The target is an SsgA family sporulation and cell division regulator from Streptomycetaceae: MPETVEFLTSGELTGPLPRRLRVVLRYRADDPYAVHLCFPSGARFDEEPGAGSGLSWTVGRELLAEGSHTPAGLGDLRLRPLPSAGTVRLTFHSAEGFAAFHLEASDLQDFLAASYRLVPPGTESERLCWPETAEEFANRLF

We begin with this minibinder of 89 residues: SEKGLRILTIYRFIALMLLKMSKGDPEDIEQAKKLIEYLEVAIKIAEEKGDTEIAEHAKKHKEILTRTVDNGGKVDPKDLQEAYYSFNN

Predicted starting complex, target first:
């Protein structure tokens, strides 16, 4: 049974269409190096319209941990802590431009701590079920 | 989407292999060579099925892993970060 940590929280999207978005932070023990940032679209009543309907981002857990304390990231996702605001800015680059999402630093830190209780850093490889044959690997793709 | 989940499966195994190799276990090179073989089979199957998106992702990750093996298992940190780049669904 997959062990999972999920935090439902919200944050501020800035840029051309600023708004508040819900986000799900998800960590699964069977994907132990990764965190999934899921931006669910549009509950009709209480949610701001979202450009990221159904979008998810997969980010290294170690990158998020580093980014919660110091600027981190070299590619499409970059992180910068904003201590005076108590937030971490995540900047997402895409073909359509970029977006910056501000997440409460305490929410990120609490989520990471829960993920560390589930799978301690340095033990991630013990959770991987490696395919033993090319057929087994292909079956996961096709 | 279902295809997106299958592509993420490729990413997960490559990212995990690169992270393991970054910790310096020499047996990881042989595991990496097996994963390269798995990707070769997956590319052949994807091309036979006309699934160009899966074939393209498998080829990209095969290249990264091959380069890392050829470099004695020394992982480029940029490759590790790119292996965990997200898809927009």
């Amino acid at each position: 049974m997959p062990e999972t940590v999920e935090f439902l929280t919200s944050g501020e999207l800035t840029g051309p269409l600023p708004r508040r978005l819900r986000v799900v932070l998800r960590y699964r023990a069977d994907d132990p190096y990764a965190v999934h940032l899921c931006f669910p679209s549009g509950a009709r009543f209480d949610e701001e319209p979202g450009a990221g309907s159904g979008l998810s981002w997969t980010v290294g857990r170690e990158l998020l941990a580093e980014g919660s304390h110091t600027p981190a990231g070299l590619g499409d996702l970059r992180l910068r802590p904003l201590p005076s605001a108590g937030t971490v800015r995540l900047t997402f680059h895409s073909a359509e431009g970029f977006a910056a999402f501000h997440l409460e630093a305490s929410d990120l830190q609490d989520f990471l701590a829960a993920s560390y209780r589930l799978v301690p850093p340095g033990t991630e490889s013990e959770r991987l079920c490696w395919p033993e044959t090319a057929e087994e690997f292909a079956n996961r793709l096709f | 989407s279902e295809k997106g989940l299958r592509i993420l499966t490729i990413y997960r195994f490559i990212a995990l292999m690169l992270l393991k190799m970054s910790k310096g276990d020499p047996e990881d090179i042989e595991q990496a060579k097996k994963l390269i073989e798995y990707l070769e089979v997956a590319i052949k199957i994807a091309e036979e099925k006309g699934d160009t998106e899966i074939a393209e992702h498998a080829k990209k990750h095969k290249e990264i892993l091959t380069r890392t093996v050829d470099n004695g298992g020394k992982v480029d940190p940029k490759d590790l970060q790119e292996a965990y780049y997200s898809f927009n669904n």

Think of the site in two parts. Near its C terminus, the target offers a run of hydrophobic side chains, W130, F137, L141 and F142, and the binder's first two helices lie against them. The first helix also reaches target D31 and Y33. The other part is a target strand running from L55 to G60, which meets the binder's tail, a loop and short strand at the end of the chain.

Structures here are predicted, and outcomes come from scoring their interfaces, so neither is measured. Every mutation is in the binder, and each mutant is built on and compared with the baseline, the best design so far.

Our first mutant carries L16A, F87I and N88Q, and the modelled interface improves. In the first helix, alanine keeps leucine's contacts with target Y33 and W130, so a methyl group may be enough beside those rings. In the tail, I87 only grazes the target strand, as phenylalanine does, and Q88 sits more loosely than asparagine. These contacts don't readily explain the gain. All three mutations enter the baseline.

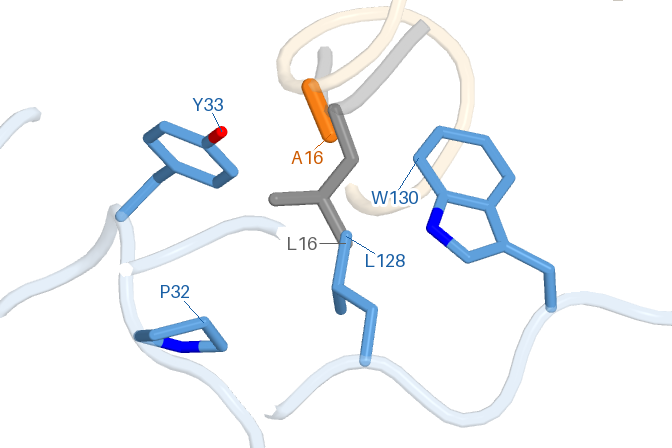
L16A beside target Y33 and W130, with the old side chain gray, the new one orange and target residues blue. Dashes in these pictures mark polar contacts in a single prediction; some don't hold up in repeat predictions, and the text doesn't count them.

Next come I10S, K20R and A46I. This mutant is inferior by the score. In the first helix, I10 rests against target L141, whereas serine only brushes it, and arginine at 20 loosens lysine's contacts with target S125 and W130. Position 46, in the second helix, still meets target F142. Putting a small polar group against a hydrophobic patch is one plausible cost.

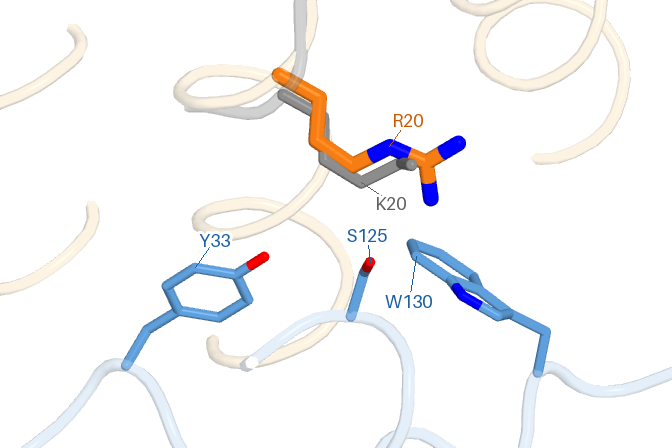
K20R with target Y33, S125 and W130.

With I45D and Y85D, the modelled interface deteriorates sharply. In the baseline, the second helix's I45 lies against target F142, and the tail's Y85 against target L63. The mutant cannot be placed reliably, so we have no new contacts to read. Presumably, charged aspartates are costly to strip of water where the partners are nonpolar.

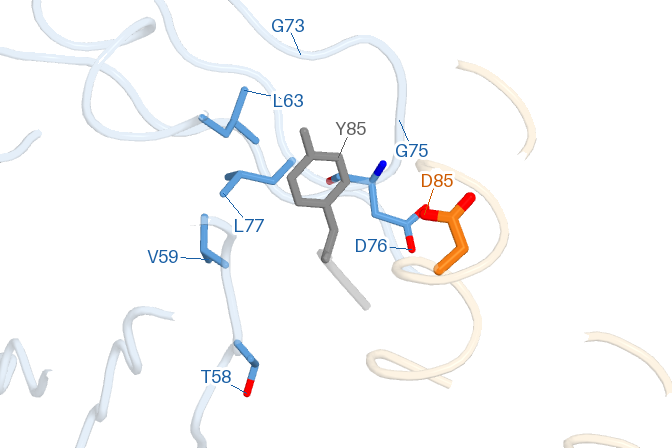
Y85D laid onto the earlier design's pose, near target T58, V59 and L63.

Now take L35E and Y38G, both in the second helix. The result is inferior by the score. Binder Y38 spreads across target P131, T133, A134 and F137 and hydrogen bonds to the backbone there; glycine leaves only glancing contacts. Position 35 touches lightly either way, but now brings a charge near target W130 and F137. Lost packing could explain this, as could glycine's tendency to destabilize helices.

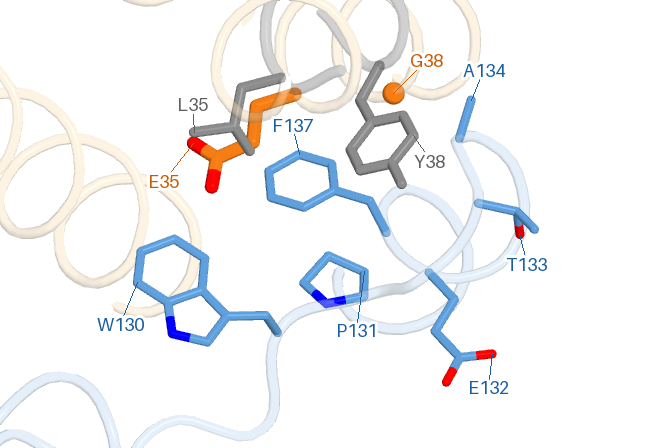
Y38G and L35E facing target W130 through A134, and F137.

Pair the reversion A16L with I87T, and the modelled interface deteriorates. Leucine adds target L128 to alanine's contacts, and threonine settles against target L55, where isoleucine only skims the strand. Added contact doesn't account for a decline. The result fits a preference for alanine at 16, but position 87 changes in both comparisons, so we can't separate them.

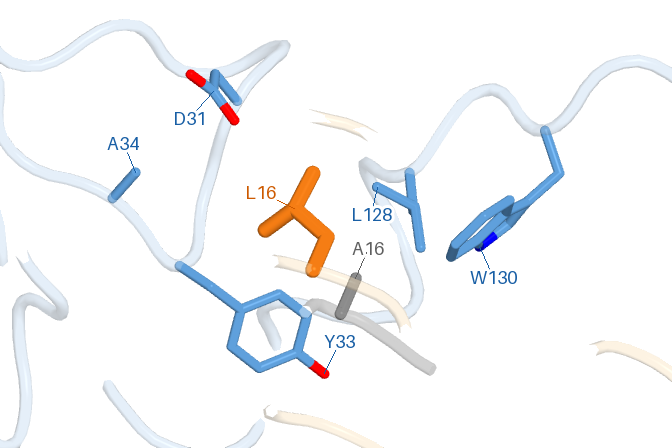
A16L among target Y33, L128 and W130.

The mutant with K23R and Y38F is superior by the score. In the first helix, K23 has no lasting partner, while arginine forms a salt bridge with target E124. Phenylalanine at 38 gives up tyrosine's backbone hydrogen bonds but still covers target P131 through A134 and F137, suggesting that the ring matters more than the hydroxyl. Either mutation could supply the gain, and both join the baseline.

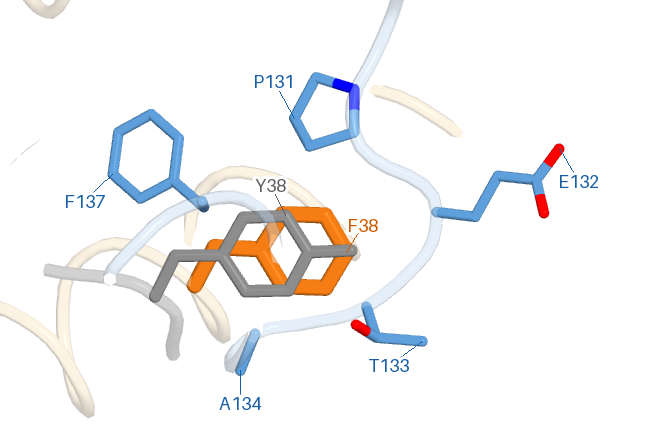
Y38F against target P131 through A134, and F137.

Back in the tail, we have Y84H, Y85N and I87R. Here the modelled interface deteriorates. Histidine trades tyrosine's packing against target E62 and L63 for contact and a backbone hydrogen bond with target G60. Two lightly engaged positions also find partners: N85 bonds to the backbone of target L74 and L77, and R87 leans on target W57. Perhaps these additions don't repay the lost packing at 84.

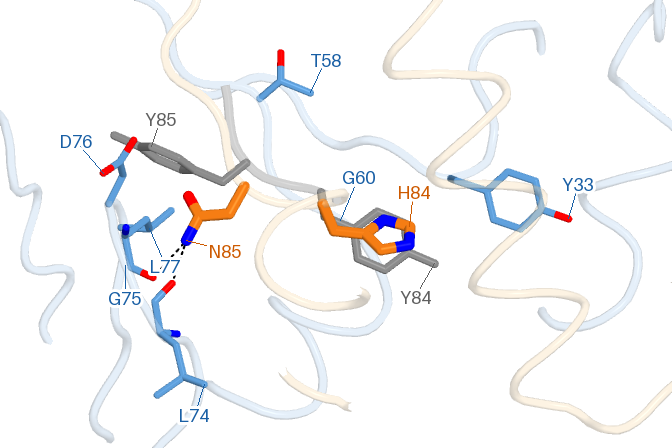
Y85N and Y84H near target G60, L74 and L77.

What about A46Y with Y84V? That pair is inferior by the score. Tyrosine at 46 meets target A138, bonding to its backbone, in place of alanine's contact with target F142, which binder I45 also loses. Valine at 84 leaves target E62 and L63 and merely grazes the strand. One side chain may be too large and the other too short.

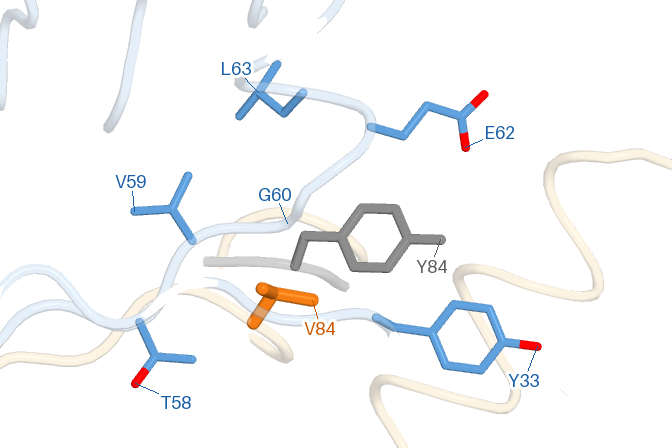
Y84V with target T58 through G60, E62 and L63.

I10V and R12K both alter the first helix, and the modelled interface deteriorates. Valine keeps target L141 and adds target F137. Lysine preserves arginine's salt bridge with target D31, but loses target L128 and sits near the positive charge of target R28. Repulsion is a reasonable suspect, though the valine may contribute.

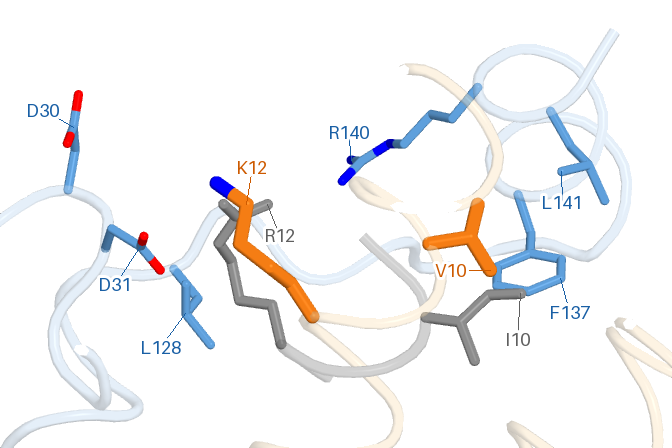
R12K and I10V with target D31, L128, F137 and L141.

Combining R6D, R12H and L35V gives a mutant that is inferior by the score. In the first helix, R6 lies against target L141 and bonds to its backbone; aspartate just brushes target R140. Histidine at 12 replaces the salt bridge to target D31 with a hydrogen bond, and position 35 moves from target F137 to W130. The arginines' reach and charge may be missed, but the whole binder shifts, which blurs individual effects.

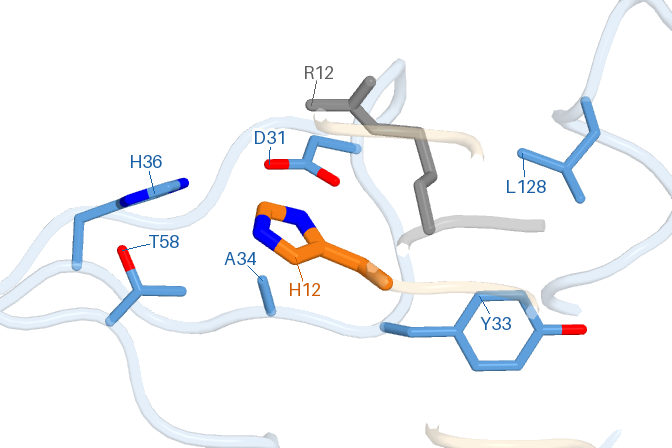
R12H near target D31, A34, T58 and L128.

With F13K and I87A, the modelled interface deteriorates. From the first helix, F13 nestles among target L128 through P131, F137 and R140. Lysine retains packing only with target W130, adding a hydrogen bond to the backbone of target C129. Alanine at 87 actually firms up contact with target W57, so exchanging a well-surrounded ring for a charge looks the likelier cause.

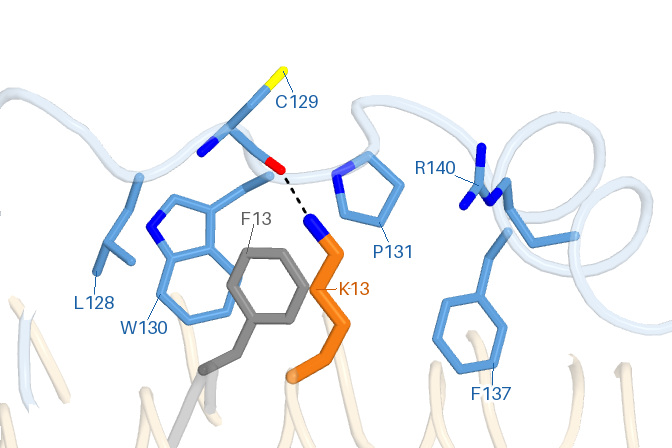
F13K among target L128 through P131, F137 and R140.

Next, R23Q, Y84F and I87V together prove inferior by the score. Glutamine loses the salt bridge to target E124 and finds no steady replacement. Phenylalanine at 84 meets target Y33 and G60 instead of E62 and L63, while valine at 87 stays as loosely engaged as isoleucine. The charge at 23 may matter, or tyrosine's hydroxyl may help position the ring at 84.

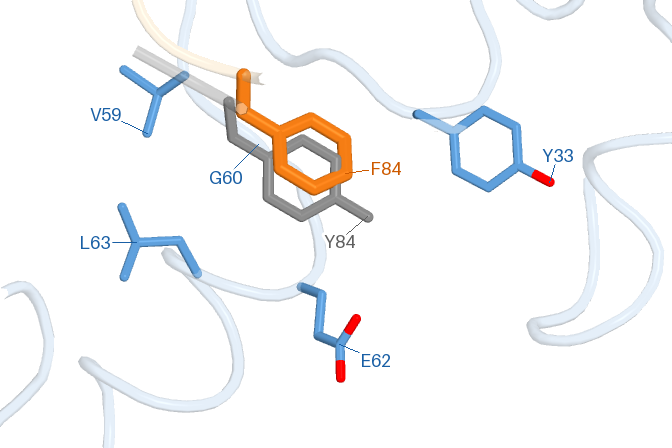
Y84F with target Y33, G60, E62 and L63.

Now consider the neighbors Y85F and S86A. The modelled interface improves. In the baseline, both positions only skim the target strand. F85 now lies along target T58, V59 and G60, making a backbone-to-backbone hydrogen bond with that glycine, and A86 tucks against target W57, V59 and L77. Each mutation removes a hydroxyl, which plausibly lets the tail settle closer to this largely nonpolar surface. Both pass into the baseline.

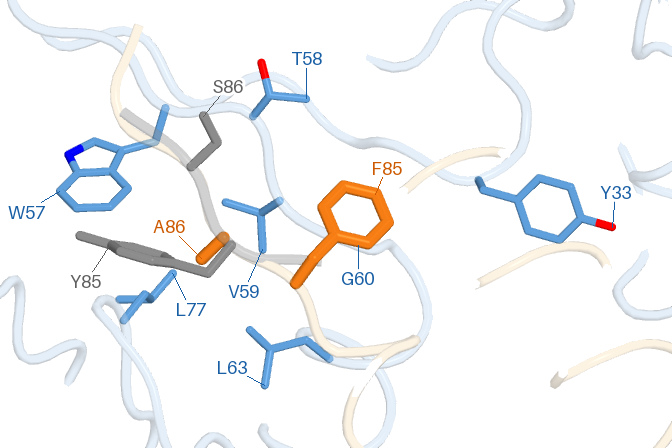
Y85F and S86A along target W57 through G60, and L77.

F38H with Q88W is inferior by the score. Histidine keeps most of phenylalanine's partners and adds a hydrogen bond to the backbone of target P131. Tryptophan meets target L55 and W57, just as glutamine does in this baseline. The contacts offer little explanation, although a more polar ring may suit position 38 less well.

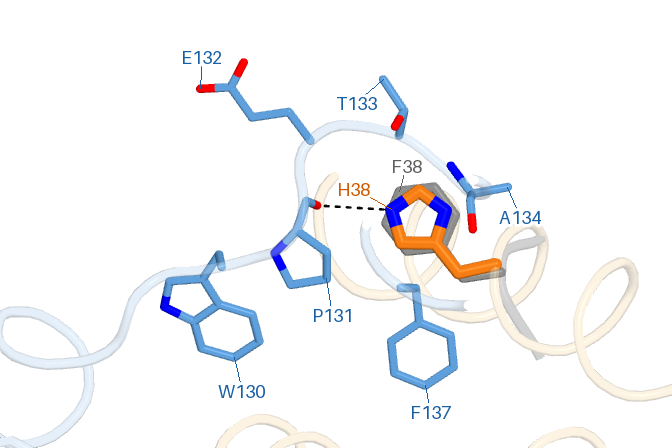
F38H beside target P131, T133, A134 and F137.

Introduce R23Q and K49E, and the modelled interface deteriorates markedly. In this baseline R23 rests against target G122, a contact glutamine doesn't keep. In the second helix, K49 lies against target F142, probably through its hydrocarbon stem, and the shorter glutamate hardly reaches it. Binder N89 also loses its hold on target S56. The pair makes the binder more negative, which may be unwelcome at a site with several acidic residues.

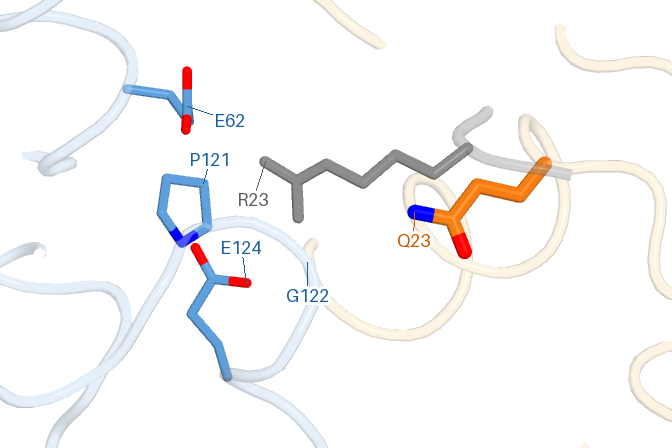
R23Q near target P121, G122 and E124.

The mutant carrying K20Q, L35F and Q88I is far inferior by the score. Glutamine at 20 loosens lysine's contact with target S125, while position 35 stays on target F137. Isoleucine at 88 makes a backbone hydrogen bond with target S56 but gives up packing against target L55 and W57. The binder also shifts, possibly to accommodate the larger ring at 35, so no single mutation can be blamed.

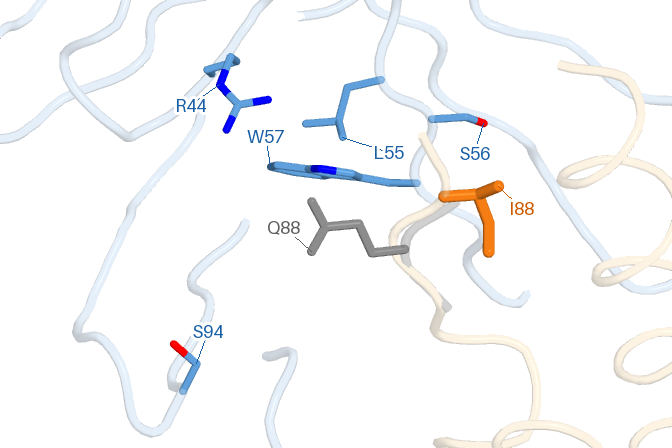
Q88I with target L55, S56 and W57.

The best design therefore carries L16A, K23R, Y38F, Y85F, S86A, F87I and N88Q. It is far superior to the start by the score, and its interface is confidently predicted: SEKGLRILTIYRFIAAMLLKMSRGDPEDIEQAKKLIEFLEVAIKIAEEKGDTEIAEHAKKHKEILTRTVDNGGKVDPKDLQEAYFAIQN

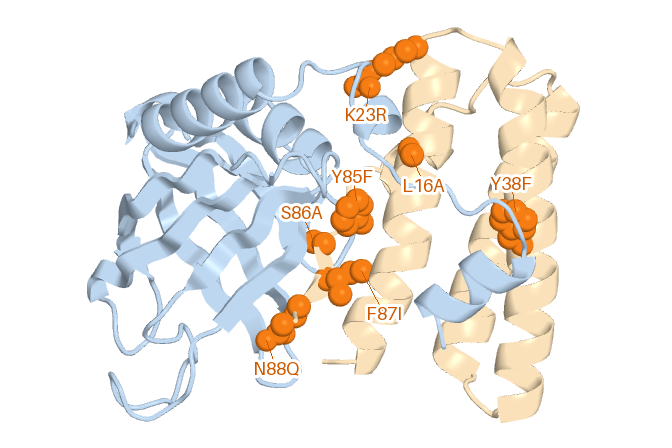
The final complex, with the target pale blue, the binder pale orange and side chains that differ from the start as orange spheres.

So what does this target want? Mutations come in groups here, so each preference is an inference. The predictions favor hydrophobic cover for the target's C-terminal stretch: phenylalanines at binder positions 13 and 38, supported by I10, L35, I45 and a small A46. They favor alanine at 16 beside target Y33 and W130, arginine at 12 opposite target D31, and long, positive side chains at 6, 20, 23 and 49.

In the binder's tail, they favor tyrosine at 84 against target E62 and L63, then phenylalanine, alanine, isoleucine and glutamine along the target strand, with backbone hydrogen bonds between the chains. They disfavor new charges at hydrophobic contacts, removing the rings at 13 and 38, and trading established packing for an extra hydrogen bond.